# Editing a minibinder against an AAA domain-containing protein

The target was an AAA domain-containing protein from the PVC group, possibly one domain of a longer chain.

Target sequence: MLKRKLEPTLKRLAHAFPIVAVTGPRQSGKTTLVQKLFSDLPYVTLEDPMERAFAIEDSRGFLARFKNGAIFDEAQRWPDLFSYLQGMVDAEKKLGRFILTGSQQFNLLSGISQSLAGRVGMTRLLPFSIAELSLLKDKEETSLT

Starting 72-residue minibinder: SIAEEVEELGNYIKKNGEVTDKELKKLIDLIIKANHEYTIFFREKNGRVYIKVEVYDPKNDEERTYTFYQKQ

The site centred on target strand V120–L125, including M122, T123 and R124. It was flanked by target L13 and F17 and by a partly helical stretch from L109 to A117. The binder's first strand paired with the target strand, and its second helix lay against target L109 and R124. All structures and effects on binding described here were computed, and none came from an experiment.

## The second helix and the strand edges

Trial 1 was E4->R/I32->V/R43->E/Q70->I. Binder I32, in the second helix, rested on target R124, and first-strand R43 on target F17. Third-strand Q70 grazed target S113 and Q114, while first-helix E4 had no steady contact. The set yielded a far looser predicted binder. V32 kept its partner and I70 met target S113, but E43 lost F17. No single edit could be blamed.

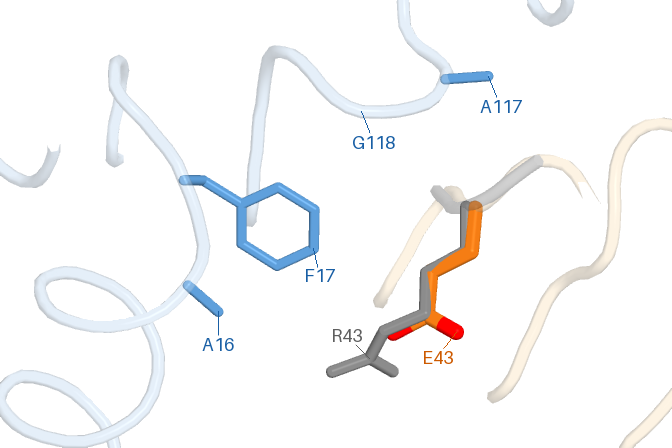
R43->E near target F17, A117 and G118, with the old side chain gray, the new one orange and target residues blue. The close-ups each come from a single predicted structure, whose polar contacts are dashed; the discussion ignores those that don't recur across predictions.

Trial 2, N35->M/Q70->M, changed a loop residue lying against target L126, along with the peripheral Q70. For predicted binding, the pair was strongly detrimental. The binder could not be placed reliably, so no contacts explained the loss.

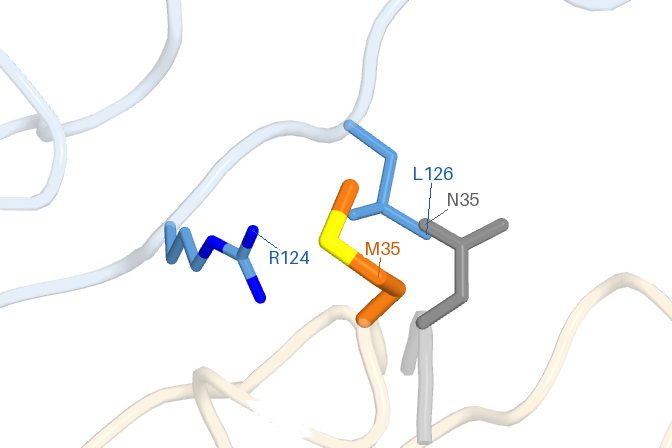
N35->M beside target R124 and L126.

Trial 3, I32->E/Q70->E, put acids at the positions next to target R124 and S113. The modelled interaction suffered. E32 stayed against target R124 and hydrogen-bonded to target Q105, but binder D21 lost its hydrogen bond to target S113, which may have contributed.

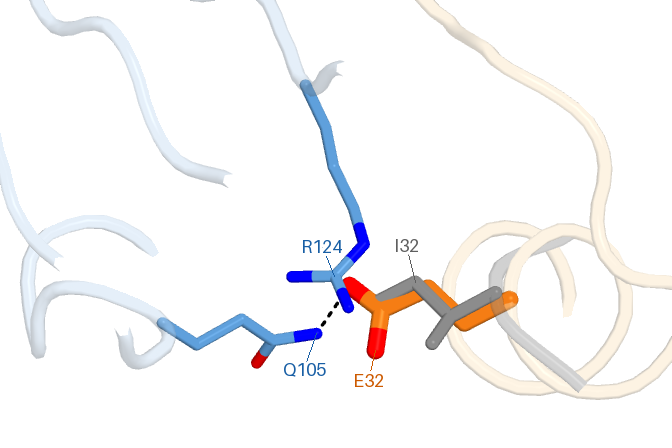
I32->E with target Q105 and R124.

Trial 4, E44->K, reversed the charge of a first-strand residue with no steady partner. It yielded a binder predicted to be about equivalent to the running best, still the starting design. K44 reached target A117, apparently too small a contact to matter, and was not kept.

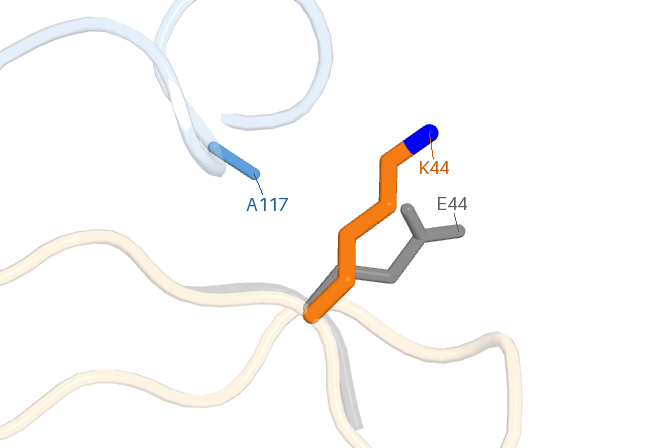
E44->K beside target A117.

Trial 5 was R43->E alone, replacing the arginine that lay on target F17. The edit was detrimental to predicted binding. E43 only skimmed F17, binder F42 traded target L109 and L116 for I112, and binder D21 lost its bond to target S113. In this background, the shorter acid probably covered the aromatic ring less well and shifted the neighbouring packing.

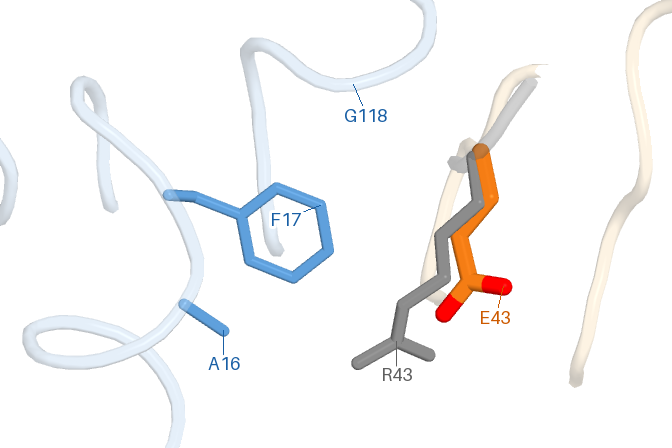
R43->E near target A16, F17 and G118.

## The paired strand

Trial 6 was E37->W/F42->L/E54->D/P58->L. Binder F42 sat among target L109, S113, L116 and M122. E37 and E54 formed salt bridges with target R4 and R12 respectively, and E37 and P58 touched target L126. The predicted interaction suffered badly, and no dependable binding arrangement emerged. Disturbing hydrophobic packing and charge pairs together may have been too much.

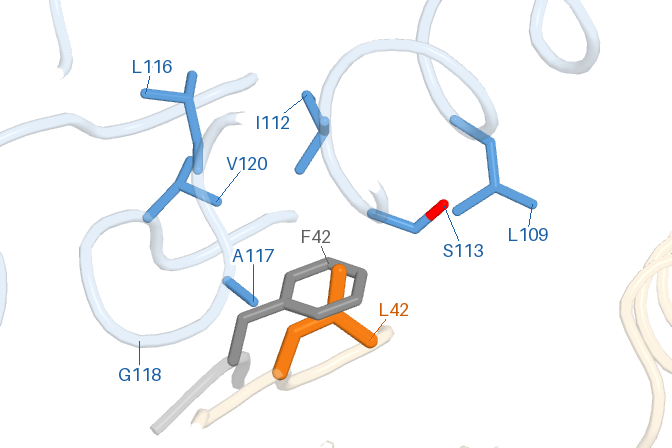
F42->L among target L109, S113, L116 and V120.

Trial 7, T39->H/F42->H/E54->Y/E63->Y, again changed F42 and E54. Binder T39 had touched target T9 and L13 and hydrogen-bonded to T123, while E63 paired with target K5. The edits yielded a much looser predicted binder with an uncertain placement. Histidine is more polar than phenylalanine and tyrosine lacks the acids' charge, so several losses were plausible.

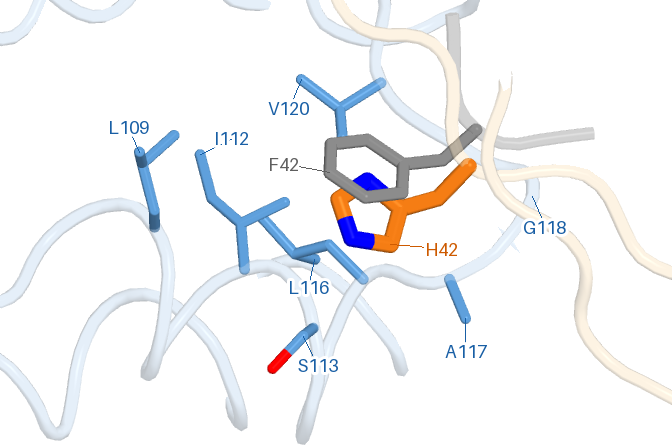
F42->H near target L109, I112 and L116.

Trial 8 was Y38->F/F42->Y/I51->K/Q70->V. Besides F42, it changed Y38, which lay on target R124 and paired with its backbone, and I51 and Q70, which brushed target S113. For computed binding, this was highly detrimental, and the complex could not be modelled with confidence. A new hydroxyl and a new charge near the hydrophobic patch may have been hard to bury.

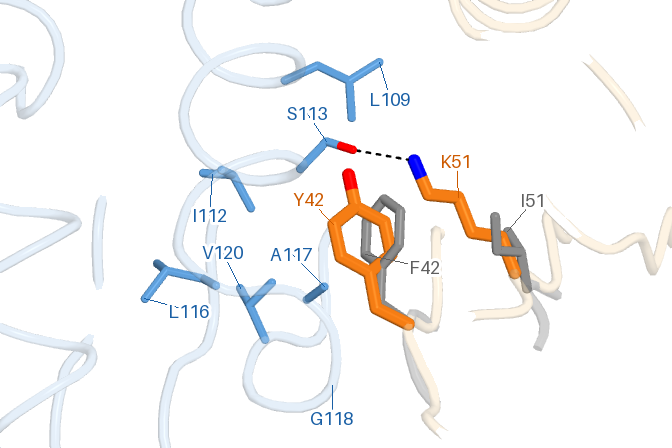
F42->Y and I51->K near target L109, S113 and L116.

Trial 9, F41->I/F42->A, removed adjacent rings, the first facing target L13 and F17 and the second the patch around target L116. The predicted interaction suffered. I41 kept both partners. A42 retained target L116 and the backbone bond to G118 but lost L109, S113 and M122, suggesting that alanine preserved strand pairing while underfilling the patch.

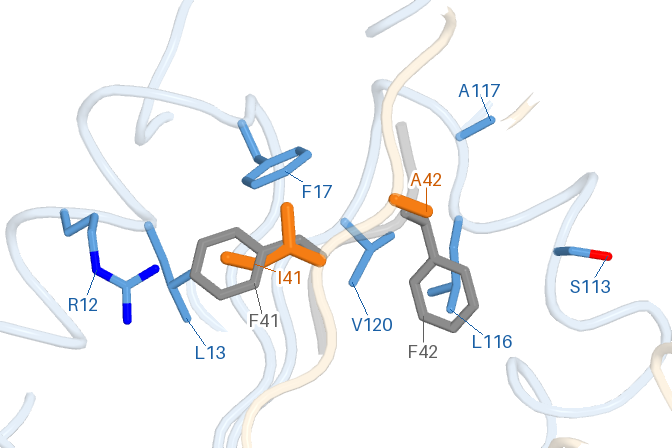
F41->I and F42->A with target L13, F17 and L116.

## Around target S113 and R124

Trial 10, V49->P, changed a second-strand residue resting on target S113, Q114 and A117. It yielded a tighter predicted binder, which became the running best. P49 itself only grazed A117. However, binder F42 gave up target S113 and gained packing and a backbone hydrogen bond with target V120, while binder Y38 bonded to target T23. Proline probably acted indirectly, letting the strands pair more fully.

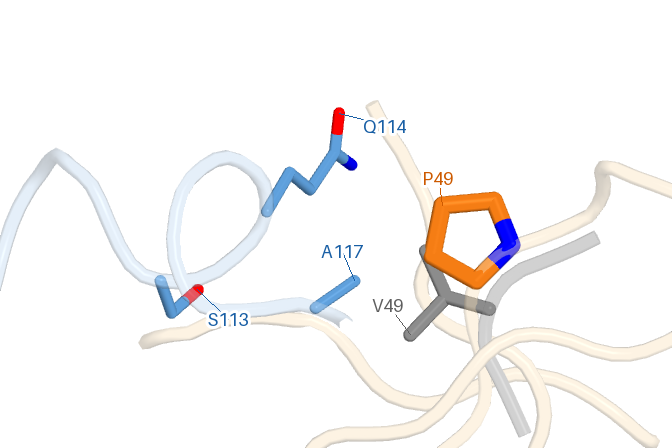
V49->P beside target S113, Q114 and A117.

Trial 11 was D21->E/R43->E. Second-helix D21 had hydrogen-bonded to target S113, and R43 lay on target F17. The pair was beneficial for predicted binding and was carried forward. Binder E21 and L24 now met target I112, and P49 settled on target Q114 and A117, although Y38 and Q70 each lost a hydrogen bond. E43 made only glancing contacts. Since R43->E alone had hurt, the longer reach of E21 was the likelier cause, though the background now included P49.

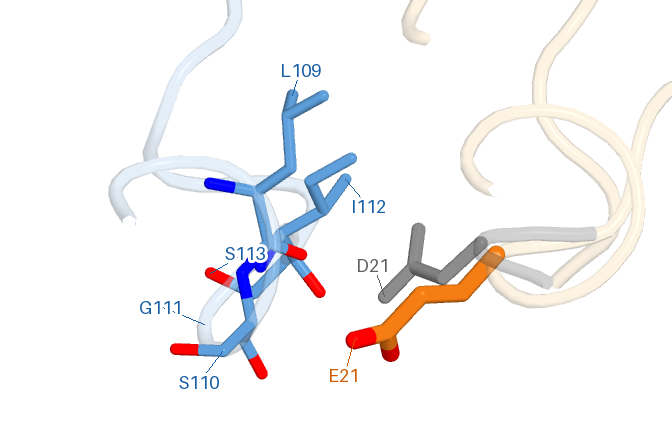
D21->E near target G111, I112 and S113.

Trial 12, I32->E/E44->K, changed the residues lying on target R124 and skimming target A117. The modelled interaction was essentially unaffected, and the pair was not kept. E32 formed a salt bridge with target R124 and K44 rested on A117. The cost of stripping water from the charges may have offset these gains.

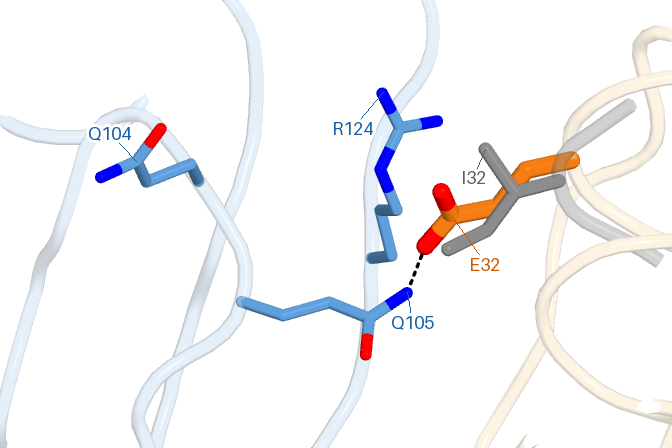
I32->E with target Q104, Q105 and R124.

Trial 13 was E37->L/Y38->E/F42->V/E43->T, all in the first strand. E37 had touched target L126, Y38 target M122 and R124, and F42 target L116 and V120, while E43 grazed target F17. The set yielded a far looser predicted binder with no reliable placement. Losing two aromatic side chains probably undermined the paired strand.

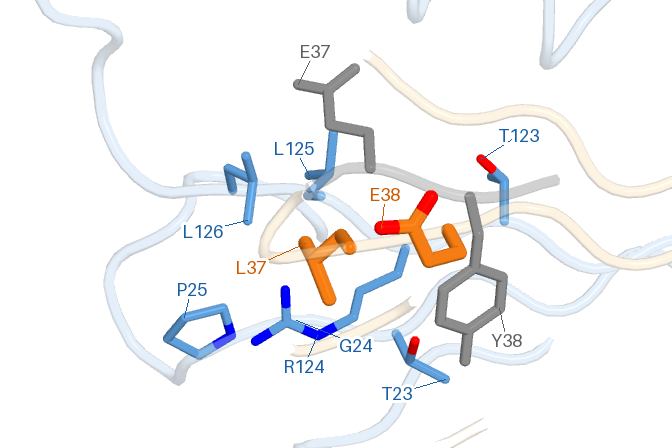
E37->L and Y38->E, laid onto the earlier design's pose, near target T123, R124 and L126.

Trial 14, E4->R/K14->A/I32->E/E44->K, repeated the pair beside target R124 and A117 and changed two first-helix residues with no steady contacts. The predicted interaction benefited, and all four edits were kept. The E32 salt bridge and K44 contact reappeared, and binder F42 reached target M122, while E21 and L24 left target I112. Only E4->R/K14->A separated this variant from trial 12, and neither new residue engaged the target, so the contacts did not explain the gain.

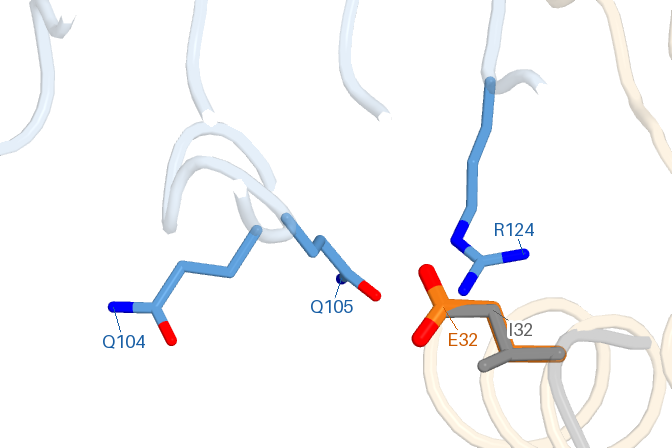
I32->E beside target Q105 and R124.

## The target L109 patch and the F17 side

Trial 15 was E21->Y/L24->I/F41->L/E54->I. E21 had bonded to the backbone of target G111, and L24 touched target L109. F41 covered target R12, L13 and F17, and E54 paired with that same arginine. The edits were strongly detrimental to predicted binding. Y21 and I24 found contacts around target I112, but L41 kept only F17, I54 had no steady partner, and binder E63 lost target K5. Weakening that flank likely outweighed the new helix contacts.

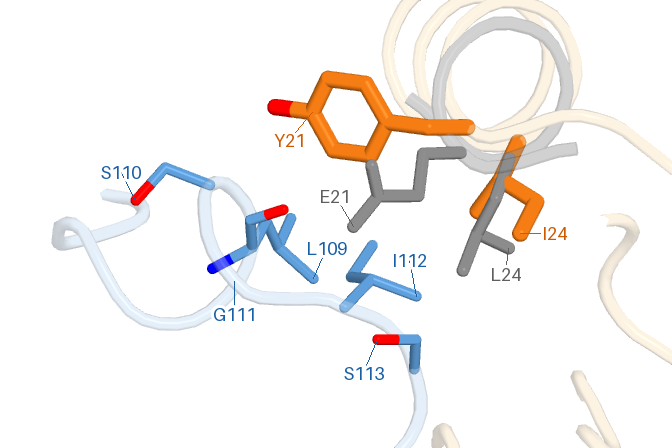
E21->Y and L24->I near target L109, S110 and I112.

Trial 16 was E23->Q/L24->F/E43->H/Q70->I. L24 lay on target L109, E43 now rested on target F17, Q70 bonded to target S113, and E23 had no steady partner. The set yielded a tighter predicted binder and became the running best. F24 and H43 kept those partners, while I70 gave up the hydrogen bond. Binder E21 gained packing on target I112 and S113, and binder K25 bonded to the backbone of target G111. The new rings may have seated the binder better, but no edit was isolated.

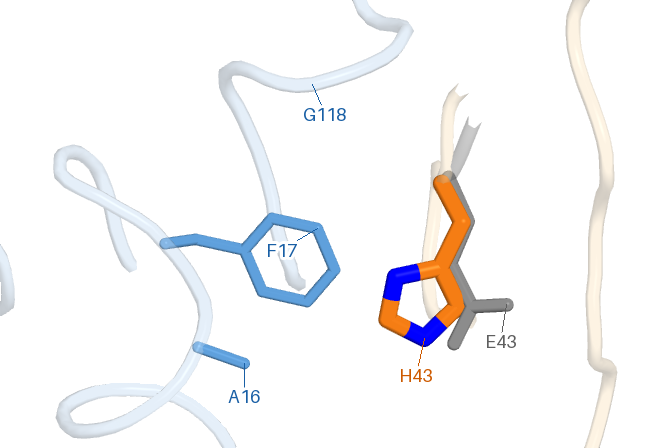
E43->H near target A16, F17 and G118.

Trial 17, F24->I/Y38->M/F42->H/Y56->H, replaced four aromatic residues. F24 had touched target L109, Y38 target R124, F42 the patch around target L116, and Y56 target K3. The computed interaction suffered severely, leaving no trustworthy model of the complex. Reduced hydrophobic packing was a plausible cause.

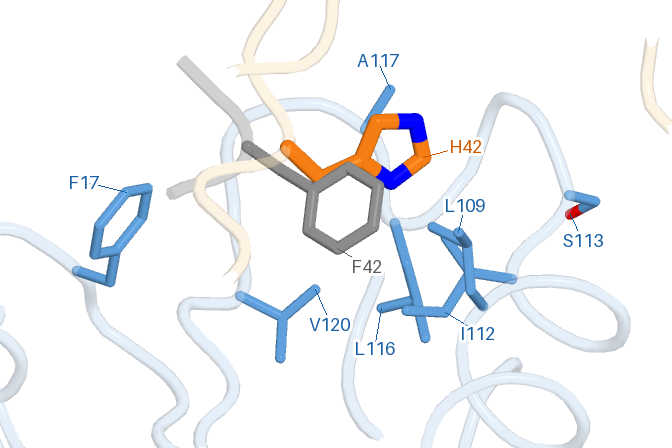
F42->H among target L109, L116 and V120.

Trial 18, E21->D/F24->L/H43->R/P49->A, restored three starting residues and replaced the proline. E21 had engaged target I112 and S113, F24 target L109, H43 target F17, and P49 target S113, Q114 and A117. For predicted binding, the set was detrimental. D21 still bonded to S113 and R43 still covered F17, but binder L24 and I40 no longer reached L109, and A49 made only faint contacts. Looser packing probably outweighed the gains of binder I70 at target S113 and Q114.

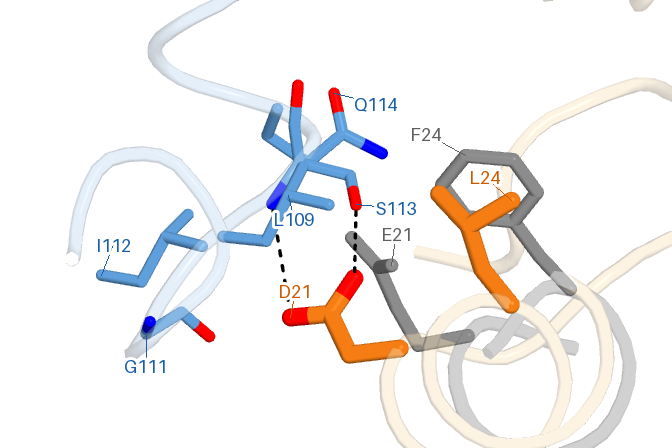
E21->D and F24->L near target L109, I112 and S113.

## The target's N-terminal edge

Trial 19, D61->W, changed a third-strand residue with no steady contact. It yielded a binder predicted to be roughly equivalent to the running best and was not kept. W61 lay against target K3, and binder H36 gained a backbone hydrogen bond to target R124. These contacts were perhaps too peripheral to add much.

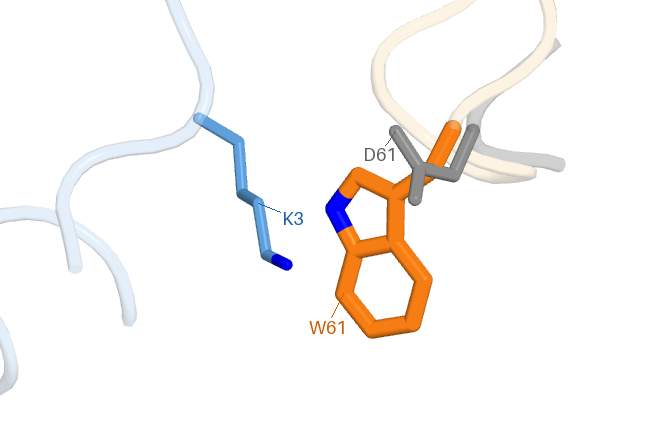
D61->W beside target K3.

## The whole interface

The overall best was the trial 16 design, predicted to bind far better than the start. It carried E4->R/K14->A/D21->E/E23->Q/L24->F/I32->E/R43->H/E44->K/V49->P/Q70->I.

Final sequence: SIAREVEELGNYIAKNGEVTEKQFKKLIDLIEKANHEYTIFFHKKNGRPYIKVEVYDPKNDEERTYTFYIKQ

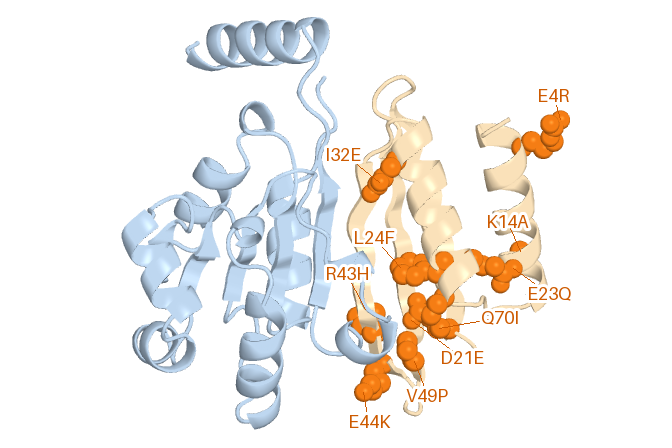
The final complex, with the target pale blue, the binder pale orange and side chains that differ from the start as orange spheres.

The predictions favored a binder strand paired with the target backbone through Y38, I40 and F42, with T39 hydrogen-bonded to target T123. They favored aromatic side chains along it: Y38 on target R124, F41 on target L13 and F17, and F42 among target L109, L116, V120 and M122. Every variant that replaced one of these rings fared worse, though always alongside other edits.

Around that core, proline at binder position 49 was the only edit predicted to help on its own. Combinations supported glutamate at 21 reaching target I112 and S113, phenylalanine at 24 on target L109, and histidine at 43 on target F17. The best design also retained acids at 54 and 63, opposite target R12 and K5.

The predictions argued against shrinking the central rings, making them more polar, or removing those acids. Added contacts at binder positions 32, 44 and 61, even a salt bridge, brought no clear predicted gain by themselves.